Scientist: The target is a Pseudonocardiaceae coenzyme Q-binding protein with a COQ10 START domain: MRSTQLWAVVPWVAPDVAFGRLVDATVFPALSEEIRSIDEARPPAPGVPRHTEWAVAFRRGVLRWTQWENIDHVRRAAVFGQVDGDFAEFGGAWRVQPEDEGCRVVFEVTYDFGIESLASAMDPIAERLLLRVAGDILRGVFGPETELRVDRDHHTTIAEVG

The starting binder is a nanobody, numbered sequentially rather than by antibody convention: QVQLVESGGGLVQAGGSLRLSCAASGITISNYFMGWYRQAPGKERELVAGIFERIGFDYYADSVKGRFTISRDNAKNTVYLQMNSLKPEDTAVYYCAAIHSGNKGLDYWGQGTQVTVSS

In silico complex, binder last:
């Protein structure tokens, strides 16, 4: 199991505006060529989270999974996890935190393919892909000059954030 | 009933070659990570080479890169390991394994085939 995060400081965008740009994942395929498709499988309903179906290019093939999504407008977090698909474990969040005259936007992800003997070879490749996709989204949403930072703490799950 | 049957092991001089085969029944190999593992006496089992067709990923351990080649024939539901330039340290029991990503089923293992490389 690996965890990683990518973040950007967006000094000219209010936190609610920034978060509003991140809550609909079905717009992300236009922002990253690695994303082959994202389709709504189940709309949100009381007690039932939205499901989206993802197909993302990986090496010479495609990673596929169905993802539940919960949008917390109070905390400005779009939390997600795998319902079913190519991962053994997969989940994370988009989070937006006020910072100075703008905000900090954080992408967090935890994943595991469930093949321990292959993890050291395959997980770094998957990490690079997931960070590239998240970076493409951030630059597509906030502009091509958006400065990105990476946290490479590989042994933590999603940390508690205050 | 799932069965993986390895063949092609034997005794060979250093510098020689062997080709291992793994015939699968009860599964479709393209749906699994198909790996060759080896275990020498007193050592832990290690992944030597593997194919993960669905995501287009091939793996080789550093100790065998350039010498071993994994391949498959989906029509025969069979995976191969071509082992060239064999060294005494390649001596081990070689196992074929089928591992499903996403925890969708059981991992399957063959009985193993002995490879012995004499100096």
């Amino acid at each position: 199991m690996r965890s990683t995060q990518l973040w950007a400081v967006v000094p000219w965008v209010a936190p609610d505006v920034a978060f509003g740009r991140l809550v609909d994942a079905t717009v992300f395929p236009a922002l990253s060529e690695e994303i082959r498709s994202i389709d709504e499988a189940r709309p949100p309903a009381p007690g039932v989270p939205r499901h989206t179906e993802w197909a993302v290019a990986f090496r010479r093939g495609v990673l596929r999974w169905t993802q539940w999504e919960n949008i917390d407008h109070v905390r400005r977090a779009a939390v997600f996890g795998q319902v079913d698909g190519d991962f053994a474990e997969f989940g994370g969040a988009w989070r937006v935190q006020p910072e100075d005259e703008g905000c900090r936007v954080v992408f967090e992800v935890t994943y595991d393919f469930g093949i321990e003997s292959l993890a050291s070879a395959m997980d770094p490749i998957a990490e690079r892909l997931l960070l590239r996709v998240a970076g493409d989204i951030l630059r597509g949403v906030f502009g091509p000059e958006t400065e990105l930072r990476v946290d490479r703490d590989h042994h933590t799950t999603i940390a508690e954030v205050g | 009933q799932v069965q993986l049957v390895e063949s092609g092991g034997g005794l060979v001089q250093a510098g020689g070659s062997l080709r291992l085969s793994c015939a699968a029944s009860g599964i479709t190999i393209s749906n699994y990570f198909m790996g060759w593992y080896r275990q020498a006496p007193g050592k832990e089992r290690e992944l030597v080479a593997g194919i993960f067709e669905r995501i287009g990923f091939d793996y080789y351990a550093d100790s065998v890169k350039g010498r071993f080649t994994i391949s498959r024939d989906n029509a025969k539901n069979t995976v191969y390991l071509q082992m060239n330039s064999l060294k005494p340290e390649d001596t081990a029991v070689y196992y074929c394994a089928a591992i499903h990503s996403g925890n969708k089923g059981l991992d399957y293992w063959g009985q193993g085939t002995q490879v012995t490389v004499s100096s």

Where do they meet?

Colleague: The binder's Phe33 in CDR1 and Phe52, Ile55, Phe57 and Tyr59 in CDR2 cover a hydrophobic patch that includes target Phe58, Leu63, Ile115, Leu118 and Met122. Binder Arg54, Asp58 and Lys104 form salt bridges with target Asp86, Arg60 and Asp84, respectively. All structures and binding effects here come from computation, not measurement.

Scientist: What's the verdict on histidine in place of Phe57, threonine in place of Asp58 and serine in place of Asn103?

Colleague: Unfavourable, with far weaker predicted binding and no reliable pose. Losing Phe57's packing on the target helix or Asp58's salt bridge could be responsible, but the effects aren't separated.

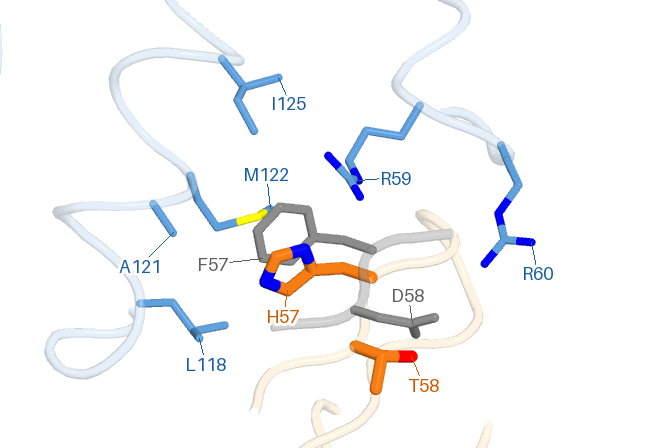
Mutations to His57 and Thr58 near target Arg60 and Leu118, with old side chains gray, new ones orange and target residues blue. Here and below, any dashes link polar atoms that lie close in one sampled model; the discussion ignores those that don't recur across predictions.

Scientist: Would a variant with tyrosine for Phe33, isoleucine for Phe52 and aspartate for His100 bind better or worse?

Colleague: Far worse; predicted binding drops and the binder's placement becomes uncertain. Both phenylalanines lie against target Ile115 beforehand, while His100 has no stable partner.

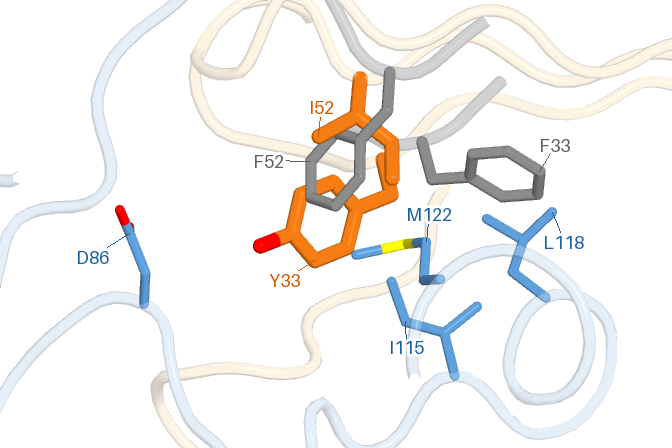
Mutations to Tyr33 and Ile52 near target Ile115, Leu118 and Met122.

Scientist: Could valine for Ile55, leucine for Gly56 and threonine for Asn103 cost some grip?

Colleague: Yes, the modelled grip loosens greatly, leaving no dependable pose. Valine may fall short of target Phe58 and Leu63, or leucine may strain the loop where glycine allows flexibility.

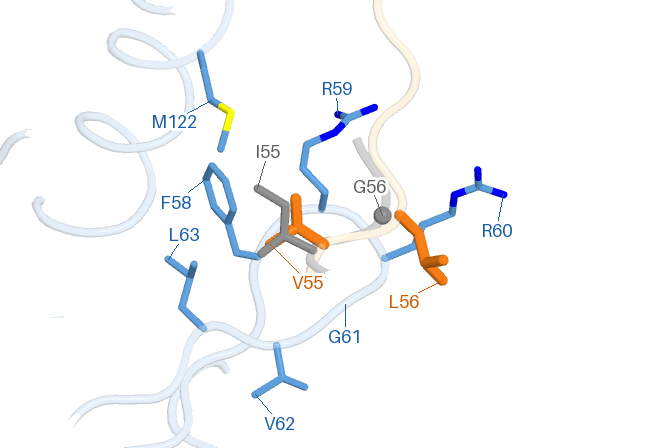
Mutations to Val55 and Leu56 near target Phe58, Gly61 and Leu63.

Scientist: What affinity change is expected with tyrosine in place of Phe52?

Colleague: None to speak of. The ring keeps target Ile115 but loses Met122, suggesting that this particular contact is dispensable.

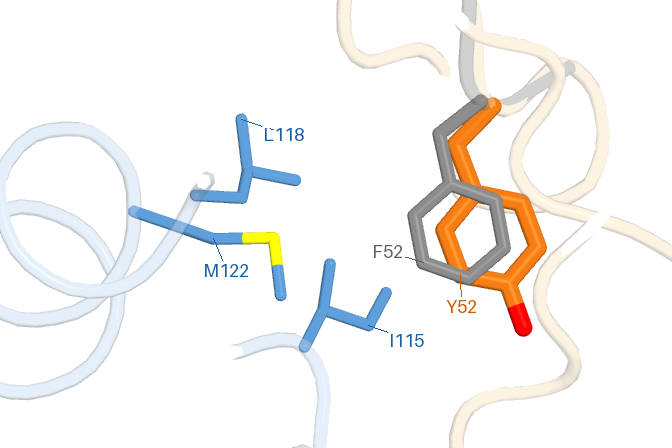
Mutation to Tyr52 near target Ile115 and Met122.

Scientist: Is tyrosine in place of Phe33, alone, a gain, a loss or neutral?

Colleague: A large predicted loss, with no trustworthy pose. Phe33 rests on target Ile115 and Leu118, where an added hydroxyl may be hard to accommodate with the present neighbours.

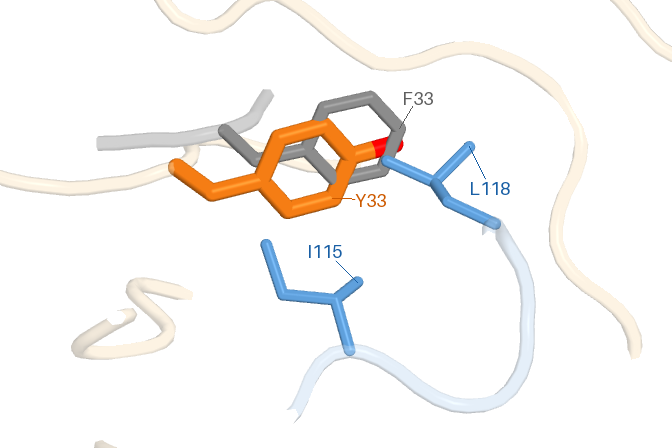
Mutation to Tyr33 near target Ile115 and Leu118.

Scientist: What's the verdict on arginine in place of Lys104, in CDR3?

Colleague: Neutral; predicted binding is about unchanged. Either positive side chain pairs with target Asp84.

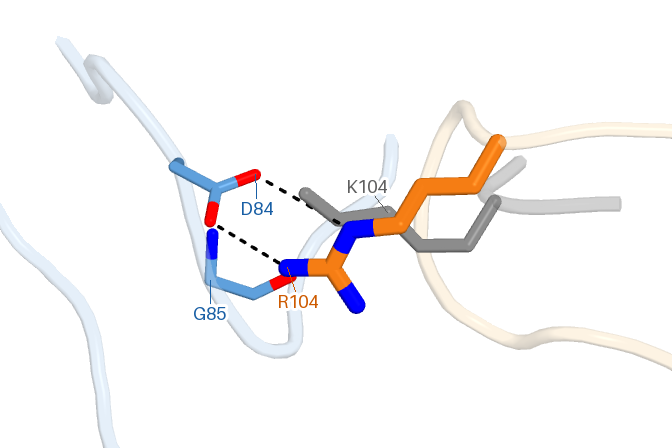
Mutation to Arg104 near target Asp84.

Scientist: I'm considering ordering tryptophan in place of Gly102. Better or worse?

Colleague: Worse; computed binding drops and the pose is unresolved. Gly102 makes a backbone hydrogen bond with target Phe113, a close approach that a bulky ring probably obstructs.

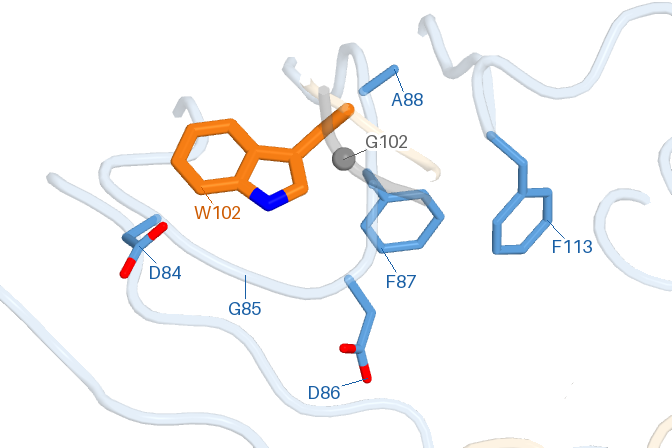
Mutation to Trp102 near target Asp86 and Phe113.

Scientist: Could phenylalanine for Gly56, tryptophan for Phe57 and arginine for Asn103 loosen the grip?

Colleague: No, the predicted grip stays much as before. Trp57 preserves the old ring's contacts, Phe56 adds packing against target Arg60 and Gly61, and Arg103 finds no lasting partner. Binder Lys104 loses its salt bridge, perhaps cancelling the gains.

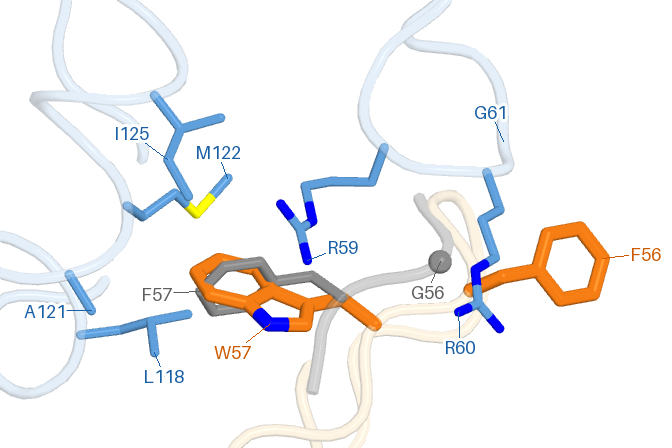
Mutations to Phe56 and Trp57 near target Arg60, Gly61 and Leu118.

Scientist: What affinity change is expected from aspartate for Gly56, leucine for Ser101 and valine for Gly102?

Colleague: A large predicted decrease, without a settled pose. Ser101 and Gly102 originally hydrogen-bond to the target backbone at Asp86 and Phe113, and the mutations may disrupt that fit.

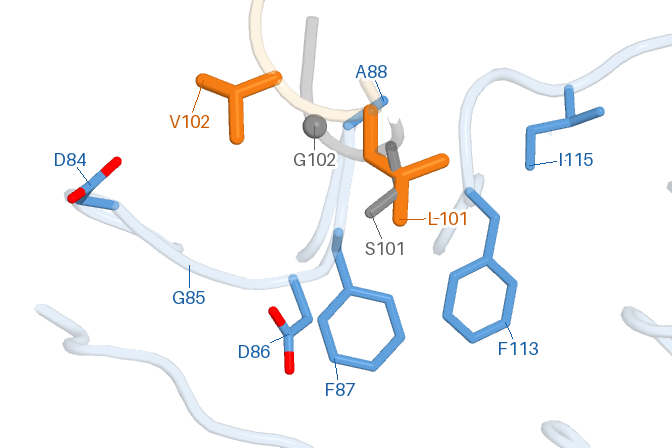
Mutations to Leu101 and Val102 near target Asp86 and Phe113.

Scientist: Label methionine in place of Phe57: gain, loss or neutral?

Colleague: Neutral, as modelled. Of the ring's partners, methionine keeps only target Leu118. New hydrogen bonds from binder Ile55 and Asn103 to the target backbone may compensate.

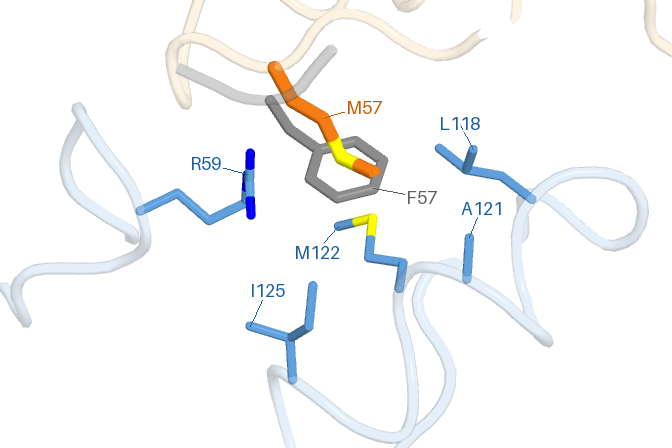
Mutation to Met57 near target Leu118, Met122 and Ile125.

Scientist: What's the verdict on leucine in place of Ile55?

Colleague: Favourable: predicted binding improves, and this replaces the starting binder as the best design so far. Both residues touch target Phe58, Leu63 and Met122 and bond to Gly61's backbone, so the contacts don't explain the gain. Leucine's branching may simply fit better.

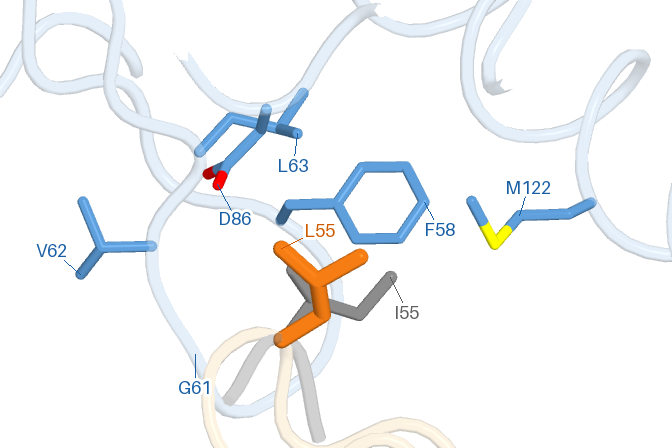
Mutation to Leu55 near target Phe58, Leu63 and Met122.

Scientist: Keeping Leu55, is binding better or worse with tyrosine for Phe33, isoleucine for Phe52 and leucine for Ser101?

Colleague: Far better in the prediction, so all three carry forward. Tyr33 retains target Ile115 and Leu118, while Ile52 keeps only Met122. Leu101 gives up serine's hydrogen bond to target Asp86, whose backbone now bonds with binder Gly102. Binder Leu47 and Asn103 gain packing on target Leu118 and Gly114, respectively.

Each mutation appears earlier in a losing variant, so the benefit probably depends on their combination, on Leu55, or both.

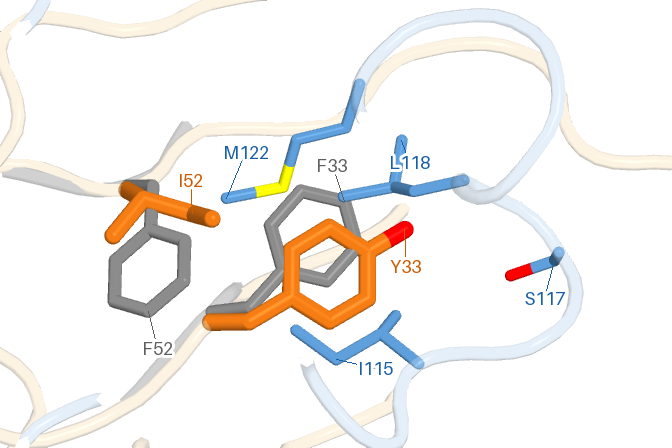
Mutations to Tyr33 and Ile52 near target Ile115, Leu118 and Met122.

Scientist: Could alanine in place of Asn103 cost that design some grip?

Colleague: No, the modelled grip stays about the same. Packing shifts from target Gly114 to Ala88, suggesting the amide is unnecessary. The best design so far keeps Asn103.

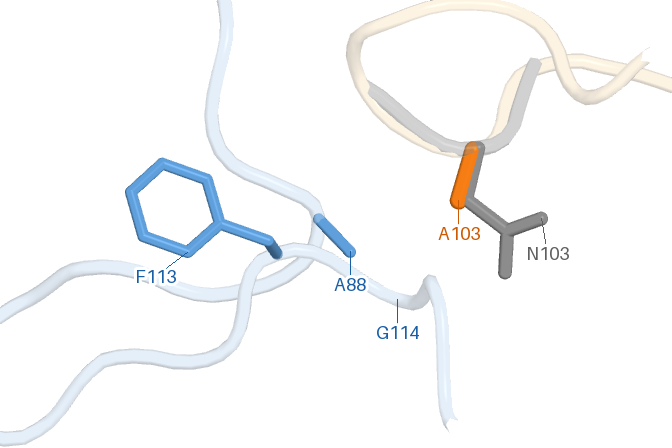
Mutation to Ala103 near target Ala88 and Gly114.

Scientist: What affinity change is expected with valines for Phe57 and Tyr59, plus glutamine for Asn103?

Colleague: A predicted decrease. Val59 keeps tyrosine's partners, but Val57 trades the target's Leu118, Met122 and Ile125 for Phe58, and Gln103 only grazes the surface. Binder Lys104 also switches from target Asp84 to Asp112. Reduced helix coverage is one plausible cause.

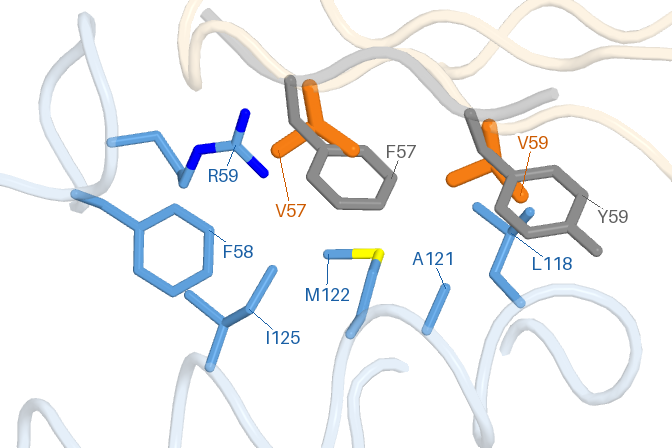
Mutations to Val57 and Val59 near target Phe58, Leu118 and Ile125.

Scientist: Gain, loss or neutral for leucine in place of Arg54?

Colleague: A computed loss. The backbone bond to target Val62 survives, but the salt bridge to target Asp86 disappears, so the charge probably matters.

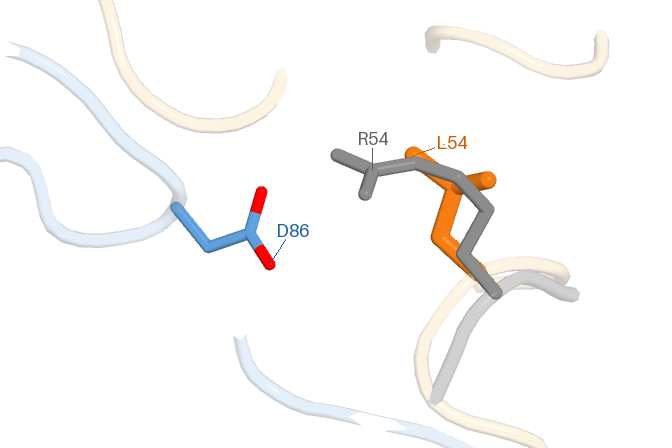
Mutation to Leu54 near target Asp86.

Scientist: What's the verdict on asparagine for Gly56, isoleucine for Gly102 and lysine for Asp107?

Colleague: Unfavourable, with far weaker predicted binding. Asn56 and Ile102 touch target Arg60 and Gly85, respectively, while position 107 still lacks a steady contact. Backbone bonds to target Gly61, Val62 and Asp86 from binder residues 55, 54 and 102 vanish, and new ones from binder Lys104 apparently cannot compensate.

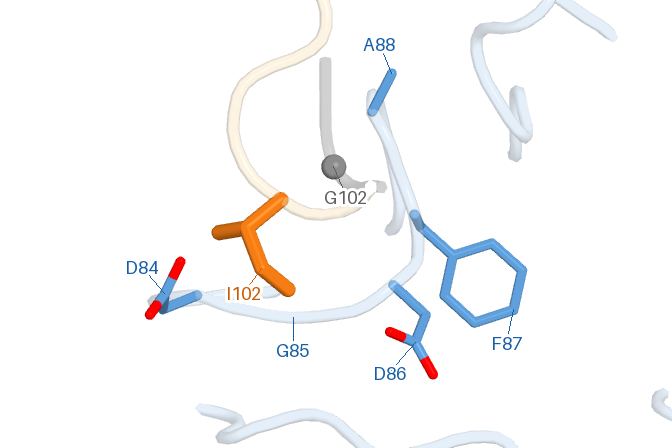
Mutation to Ile102 near target Gly85 and Asp86.

Scientist: Is a variant with isoleucine for Leu55, alanine for Gly56 and lysine for Gly102 better or worse?

Colleague: Far worse; predicted binding drops and no clear pose emerges. It reverses the helpful leucine mutation and may disturb Gly102's bond to target Asp86, though neither effect is isolated here.

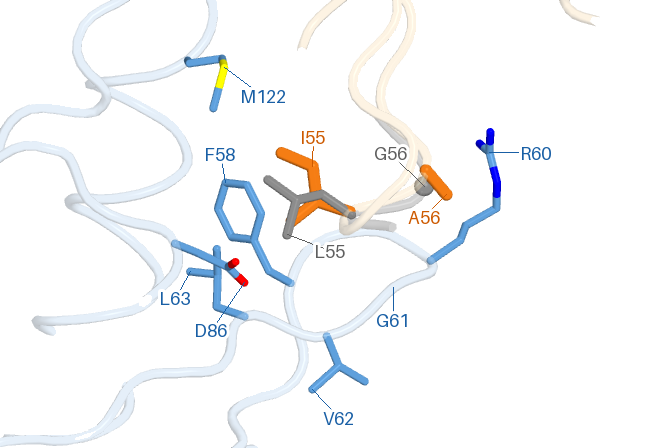
Mutations to Ile55 and Ala56 near target Phe58, Gly61 and Leu63.

Scientist: Which design is best overall?

Colleague: The one with Tyr33, Ile52, Leu55 and Leu101, predicted to bind far better than the start, with a confidently modelled interface: QVQLVESGGGLVQAGGSLRLSCAASGITISNYYMGWYRQAPGKERELVAGIIERLGFDYYADSVKGRFTISRDNAKNTVYLQMNSLKPEDTAVYYCAAIHLGNKGLDYWGQGTQVTVSS

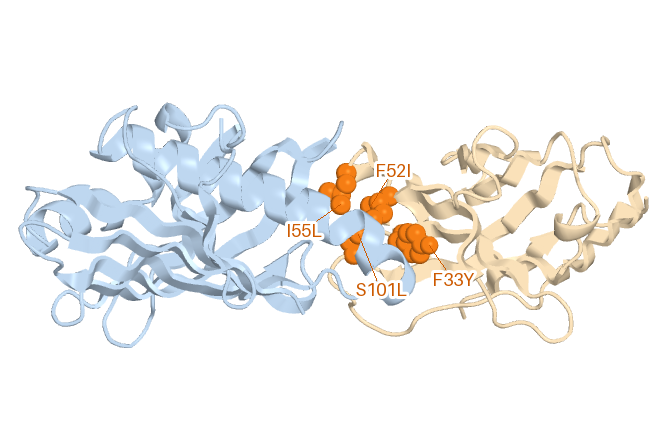
The final complex, with target pale blue, binder pale orange and mutated side chains as orange spheres.

Scientist: So what does this target want from a binder?

Colleague: The predictions favour hydrophobic coverage: binder Leu55 against the target's strands, and Tyr33, Ile52, Phe57 and Tyr59 over target Ile115 and the adjoining helix. Tyr33 and Ile52 are supported only alongside Leu55 and Leu101. Around that patch, they favour positive binder residues facing the target's aspartates, with arginine at 54 and lysine or arginine at 104, and glycine at 102 for a close backbone approach.

Binder position 103 tolerates alanine, and 57 accepts methionine in the starting design. The predictions argue against removing Arg54's charge or replacing Gly102 and, less cleanly because other mutations come along, against a small or polar residue at 57.